The target was a short-chain dehydrogenase from Pedobacter sp. HMWF019.

Target sequence: MEKQPLYAAILNAGITYFGSHSEMQPSEFQRLLQTNVTSIVRITSQFVNHFETTQKEGGLMVVSSMAALFPVPYQAIYSGTKAFIMNFFNALSFELKNTKFSLTVYAPGGIATEMTQGEKFNDLKDWLMPVEQAAKEGIYALTTRKYNYIPGFINRVGSKLMKFLPKKFIVGQMAKTYRKSLKQSGH

Starting minibinder: MSEELYKSFVKVFSKENDLEIDEPYYDKENGIVRKRKKDGDGYSIFIHIKGLDEEALEEFLELIFKN

The predicted pose of the binder on its target:
């Protein structure tokens, strides 16, 4: 039985957490690590084996987050798992550089969804990317074999400019903002 | 949010590439959708994962490249 060649694969995996880490039960962060790290590594390894075995052209894109780019207070474990996967894919991509197989890390920011469409988020709607646009940009990144891709011009420029600021300062500002959000959401 | 993005990937990619659907695997939180061109020699795989324990992960891995 012959294995069929693969055009493209999109791995959209992960669960999130927003809140103090000290309030997170061990079973919760164990499940998050299993989902966001172990499952992705295991699945990616299967795709790498498949492409090496078949020697066919293809690509795998993983959906990460802009949270991979900086430590994010109140999302400490989540942002850590996204950074793990980004580094993993980035390193593995160079191991596969001379193959017909590409690895892409797609790192979106905020995306407009049914969950973000309520009255609570009305003032933020202009900053959220429509989900269909996010999908189109992701497919563009995969089919053009991008290494890392941040959808949205503003987000791409903003992420580059933030690299010129001290990381500790940026993390401190995020902590202040997210602490306020936790208080307003009734925590 | 993540599920809506996944569904949008499947929809947009299928429309742009004229793909036909193999029977998808889907449970409440996780899914695999495979699509191929009618007369093509390749396929595309869309994977959505919200939670897999070790046993479920092993089963899931066996489904990715089923013939």
């Amino acid at each position: 039985m012959e294995k069929q060649p693969l055009y493209a694969a999109i791995l959209n995996a992960g669960i999130t957490y927003f809140g103090s880490h000290s309030e997170m039960q061990p079973s919760e962060f164990q499940r998050l690590l299993q989902t966001n790290v172990t499952s992705i590594v295991r699945i990616t390894s299967q795709f790498v084996n498949h492409f090496e075995t078949t020697q066919k052209e293809g690509g795998l894109m993983v959906v990460s987050s802009m949270a991979a780019l900086f430590p994010v207070p109140y999302q400490a474990i989540y942002s850590g798992t996204k950074a793990f996967i980004m580094n993993f894919f980035n390193a593995l991509s160079f191991e596969l550089k001379n193959t017909k197989f590409s690895l892409t890390v797609y790192a979106p920011g905020g995306i407009a969804t049914e969950m973000t469409q309520g009255e609570k988020f009305n003032d933020l709607k202009d900053w959220l990317m429509p989900v269909e646009q996010a999908a189109k940009e992701g497919i563009y990144a995969l089919t053009t074999r991008k290494y890392n891709y941040i959808p949205g011009f503003i987000n791409r420029v903003g992420s580059k400019l933030m690299k010129f600021l001290p990381k500790k300062f940026i993390v401190g500002q995020m902590a202040k903002t997210y602490r306020k959000s936790l208080k307003q959401s009734g925590h | 949010m993540s599920e809506e993005l996944y569904k949008s990937f499947v929809k947009v990619f299928s429309k742009e590439n004229d793909l036909e659907i193999d029977e998808p695997y889907y449970d409440k939180e996780n899914g695999i959708v495979r699509k191929r061109k009618k007369d093509g020699d390749g396929y595309s795989i869309f994977i959505h994962i919200k939670g897999l324990d070790e046993e479920a992960l092993e089963e899931f891995l066996e489904l990715i490249f089923k013939n």

All structures and effects described here are computed predictions, unverified by experiment.

The first mutant was F13M/I47F, or F13->M/I47->F. Binder F13, in helix 1, had touched target A8 and I139, while I47, in strand 3, had paired with the target backbone and rested against target L11, I43 and F47. Predicted affinity fell sharply relative to the starting design. The model found no reliable placement for the binder, and neither change could be blamed alone.

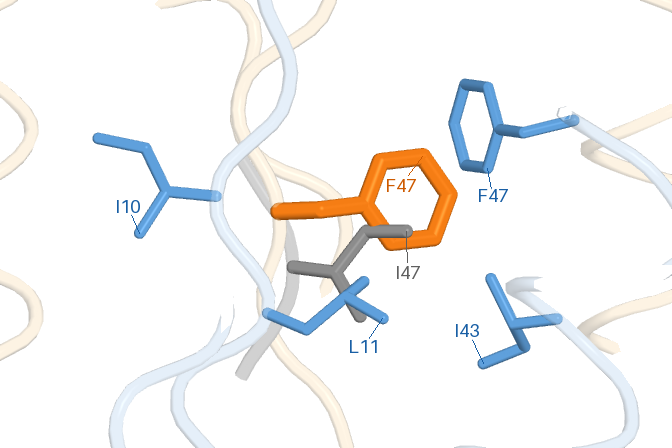
I47->F beside target I10, L11, I43 and F47, with the old side chain gray, the new one orange and the target's residues blue. Here and below, any dashes link polar atoms that lie close in one sampled model; the discussion ignores those that don't recur across predictions.

In L52->F/L61->E, binder loop residue L52 had grazed target Q34, T35 and S39, and L61, in helix 2, had lain against target R42, I43 and Q46. With these changes, the binder was expected to grip far more loosely than the starting design. No dependable complex emerged. A charge beside the nonpolar target I43 may have been costly, though the larger loop residue could also have mattered.

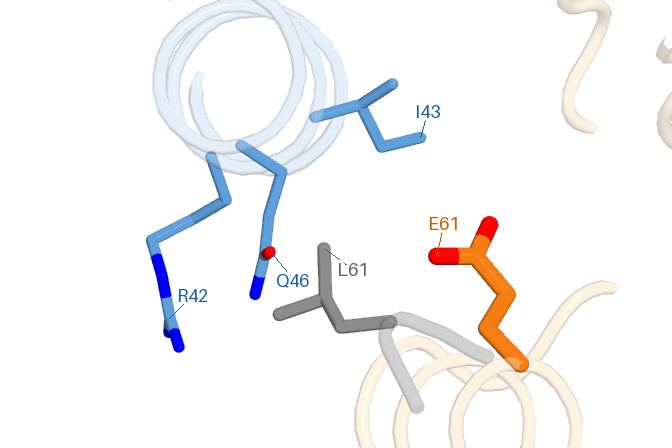
L61->E, overlaid on the earlier pose, with target R42, I43 and Q46.

F13->V changed only the binder ring that met target A8 and I139. It greatly lowered predicted affinity compared with the starting design. The binding position became uncertain, suggesting that a short, branched side chain, which also suits helices poorly, could not replace phenylalanine.

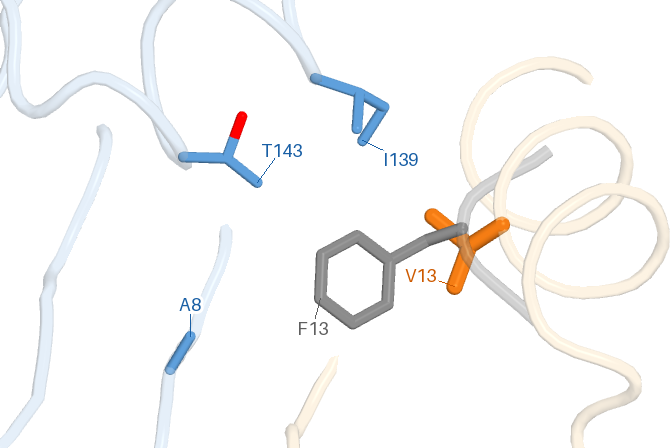
F13->V with target A8, I139 and T143.

E3->I/K37->F replaced two charged binder residues: E3, in helix 1, had brushed target N12, and K37, in strand 2, had leaned on target Y7. Modelled affinity dropped far below that of the starting design. Neither new residue kept a steady contact, and binder F60 and I64 left target I43. The changes may have added nonpolar surface with nothing to bury it.

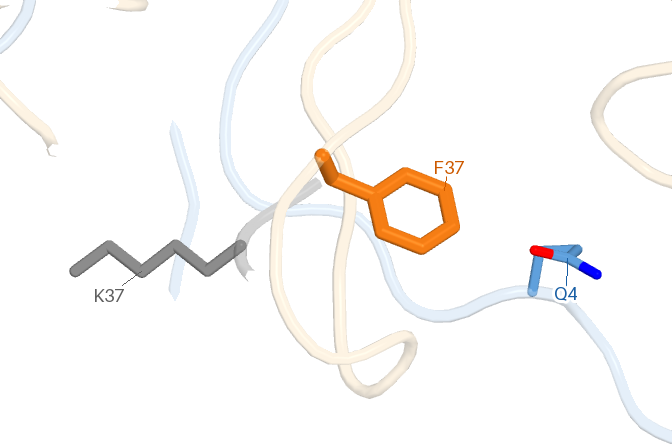
K37->F near target Q4, with the old binder overlaid on the new pose.

L61->K/F65->H altered helix 2, where binder L61 had touched target R42, I43 and Q46, and F65 had touched target Q46, F47 and H50. The predicted grip was far looser than the starting design's. The binder could not be placed with confidence. As with L61->E, this helix face probably needed to stay nonpolar, although no change there was tested alone.

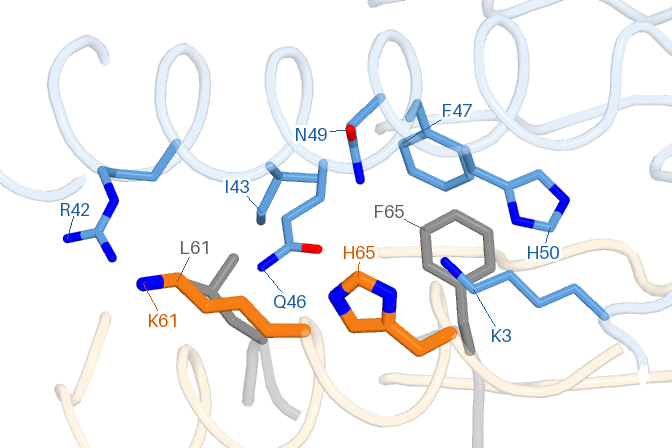
L61->K/F65->H, overlaid on the earlier pose, with target R42, I43, Q46, F47 and H50.

F13->Y/H48->T added a hydroxyl to the binder ring beside target A8 and I139, and replaced the strand 3 histidine that hydrogen-bonded to target N12. The pair lowered computed affinity steeply from the starting level. No trustworthy pose remained. Either a hydroxyl in a nonpolar patch or the loss of the histidine's bonds could have been responsible.

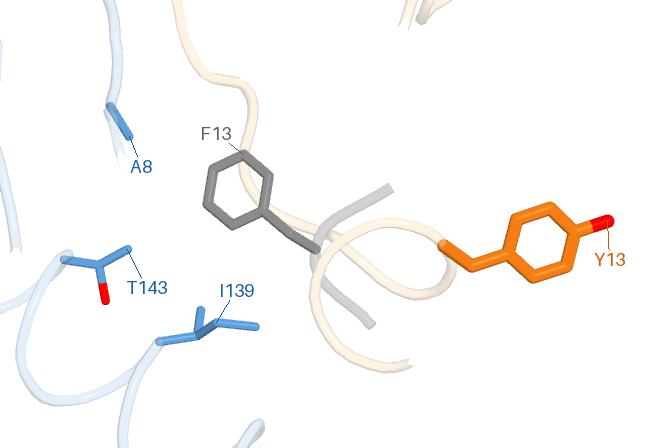
F13->Y, overlaid on the earlier pose, with target A8, I139 and T143.

In I47->K/L52->T, binder I47 had sat against target L11, I43 and F47, and L52 had lightly met target Q34, T35 and S39. Predicted affinity decreased greatly relative to the starting design. The lysine kept the backbone pairing but packed only against target L11, while the threonine hydrogen-bonded to target S39. That bond probably could not offset a charge in a hydrophobic cluster.

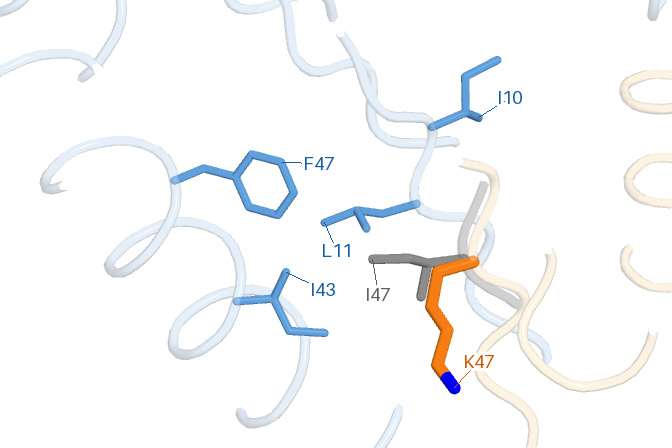
I47->K with target I10, L11, I43 and F47.

R36->V changed a binder strand 2 residue that had no lasting target contact. The mutant was expected to hold more loosely than the starting design. Valine made no steady contact either, but binder K37 left target Y7, and I64 left target I43 and F47, so the effect was presumably indirect.

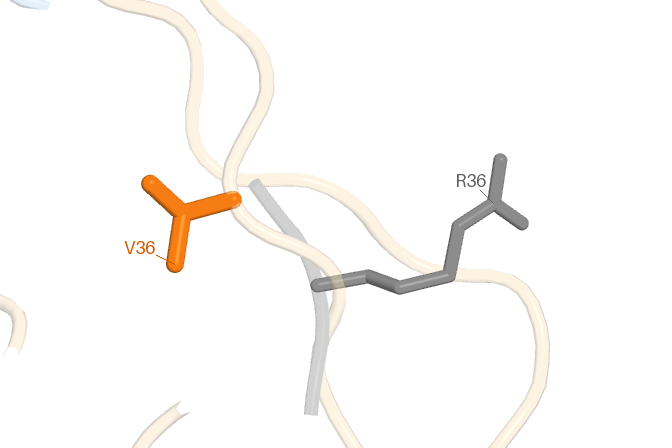
R36->V, with the old binder overlaid on the new pose and no target residue close enough to draw.

Y43->P fell in strand 3, where binder Y43 had touched target Q4 and L6 and formed backbone hydrogen bonds with target P5 and Y7. It cut predicted affinity to far below the starting design's. Proline merely rested on target Y7, and the backbone bonds were gone. Lacking an amide hydrogen, it likely broke this end of the strand pairing.

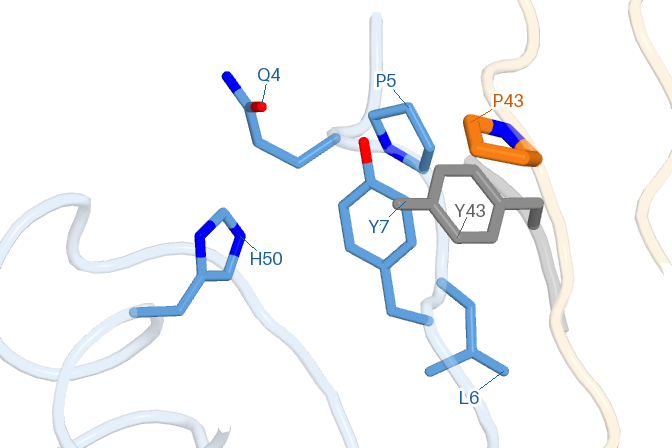
Y43->P with target Q4, P5, L6, Y7 and H50.

R36->Y put a ring in place of the same strand 2 arginine, which had no steady target partner. Predicted affinity increased over the starting design, and this became the best design so far. Tyrosine had no steady partner either, but binder V12, S44 and I45 gained contacts with target A135, A8 and A9, respectively, while some others were lost. Unlike valine, the ring may have settled the binder's sheet favorably, though the contacts gave no direct explanation.

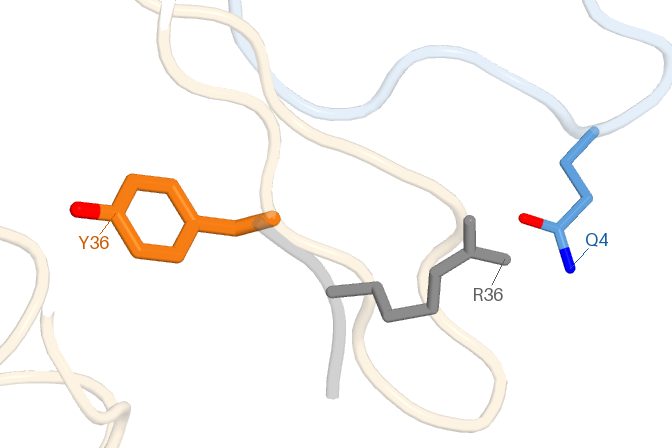
R36->Y near target Q4.

With Y36 carried forward, N17->Q/I45->V changed binder N17, in helix 1 and without a steady contact, and I45, which paired with the target strand and touched target A9 and F47. The modelled grip was looser than that of the best design so far. Valine kept those contacts and glutamine made none, but binder F60 and F65 left target I43. The smaller side chain may have loosened nearby packing, though the two changes were not separated.

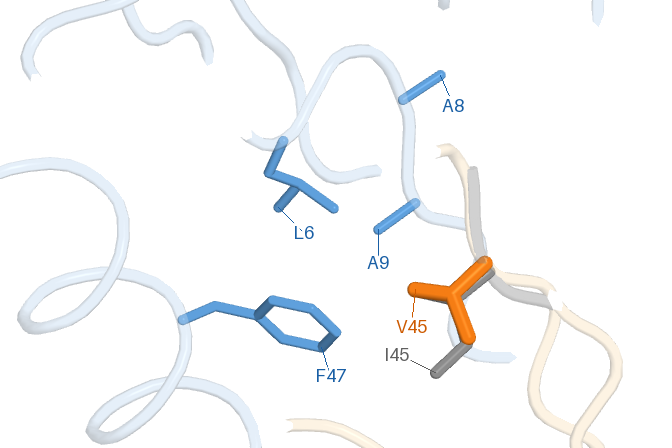
I45->V with target L6, A8, A9 and F47.

S44->A removed a hydroxyl from the binder strand 3 residue lying against target A8. It left predicted affinity about level with the best design so far and was not kept. Alanine made the same contact, so the hydroxyl seemed dispensable.

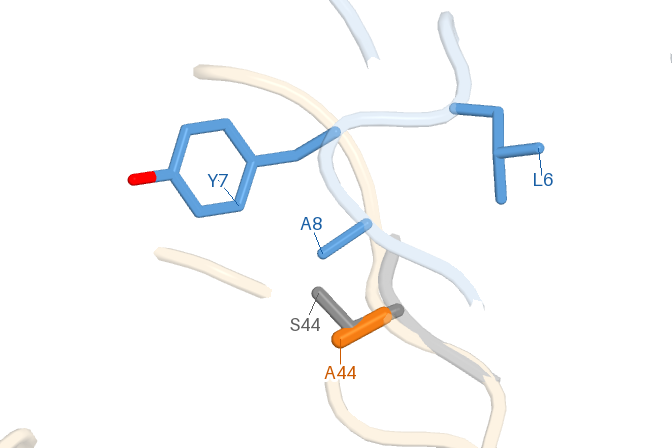
S44->A with target L6, Y7 and A8.

In I49->W/E54->V, binder I49, in strand 3, had touched target L11 and A13 and paired with N12, while E54, in helix 2, had skimmed target Q34. Computed affinity fell far below that of the best design so far. Tryptophan also reached target S39, I40 and I43, and valine met target S39, R42 and I43, but binder H48 and L52 lost hydrogen bonds to target N12 and T35. Despite its new contacts, the added bulk may have displaced its neighbors.

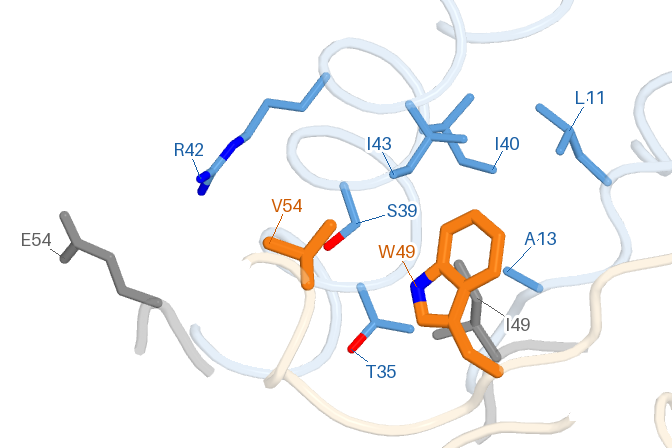
I49->W/E54->V with target L11, A13, S39, I40, R42 and I43.

G42->R/L52->I changed binder G42, in strand 3 and hardly touching target P5, and L52, whose backbone hydrogen-bonded to target T35. The mutant was predicted to grip more tightly than the best design so far, and both changes were carried forward. Arginine lay along target P5 and Y7 and formed a salt bridge and a backbone hydrogen bond with target E57, although it came near the like-charged target R145. Isoleucine kept the bond to target T35 and added packing there. The arginine's contacts offered a plausible reason, but either change could have contributed.

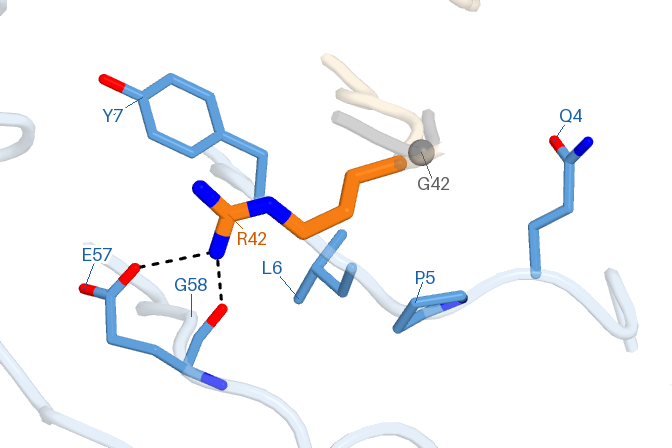
G42->R with target P5, Y7 and E57.

H48->N replaced the binder histidine that hydrogen-bonded to both the backbone and the side chain of target N12. It lowered predicted affinity greatly against the best design so far. Asparagine kept only the side-chain bond, and binder K35 and R42 lost contacts farther away. It was probably too short to make both bonds.

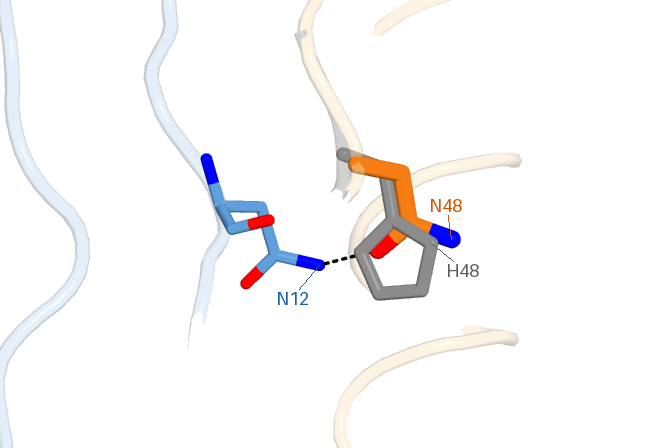
H48->N with target N12.

F9->L shrank the binder helix 1 residue that sat among target I10, M61, V63, Y106, A135, G138 and I139. Modelled affinity decreased relative to the best design so far. Leucine no longer reached target M61, V63 or Y106, and likely left part of this hydrophobic pocket empty.

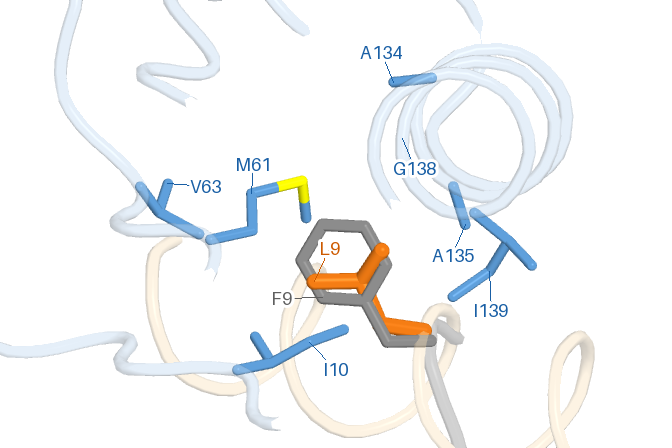
F9->L with target I10, M61, V63, A135, G138 and I139.

Y6->F removed the hydroxyl from a binder helix 1 ring that grazed target N12. The mutant was expected to hold about as tightly as the best design so far and was not kept. Phenylalanine settled against target N12 and small contacts appeared elsewhere, suggesting that either ring served.

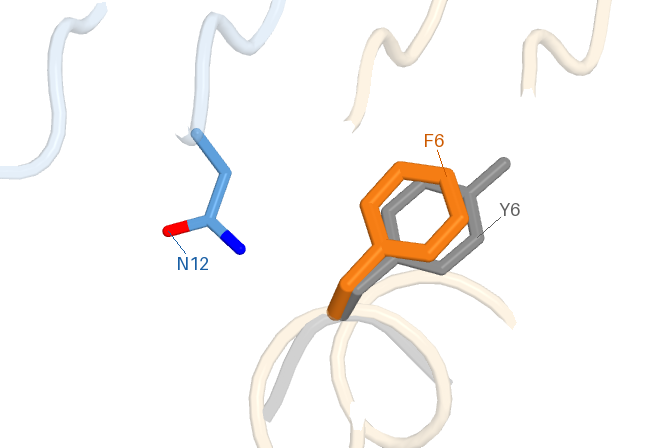
Y6->F with target N12.

The best design overall was R36->Y/G42->R/L52->I, with a confidently modelled interface and predicted binding far stronger than the starting design's.

Final sequence: MSEELYKSFVKVFSKENDLEIDEPYYDKENGIVRKYKKDGDRYSIFIHIKGIDEEALEEFLELIFKN

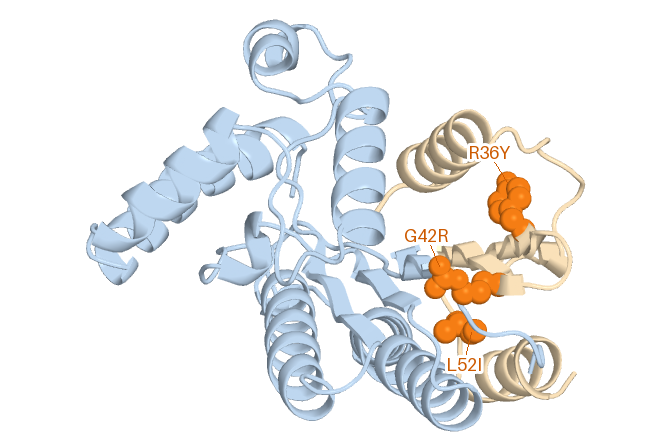
The final complex, with the target pale blue, the binder pale orange and the side chains that differ from the start as orange spheres.

The predictions favored a binder whose strand 3 paired its backbone with the target between P5 and G14. On that strand, they favored tyrosine at 43, isoleucines at 45, 47 and 49 against the target's nonpolar surface, and a histidine at 48 bonding to target N12. In helix 1, phenylalanine suited position 9, filling the pocket by target M61, V63 and Y106, and position 13, beside target I139. Helix 2 seemed to need nonpolar L61 and F65 over target I43 and F47. Gains came from tyrosine at binder position 36, apparently indirectly, and from arginine at 42, reaching target E57, together with isoleucine at 52. The hydroxyls at binder positions 6 and 44 mattered little.

The predictions disfavored proline in the pairing strand, smaller side chains at binder positions 9, 13 and 48, and valine at 36. On the weaker evidence of paired changes, they also disfavored charges at 47 and 61 and large rings at 47 and 49.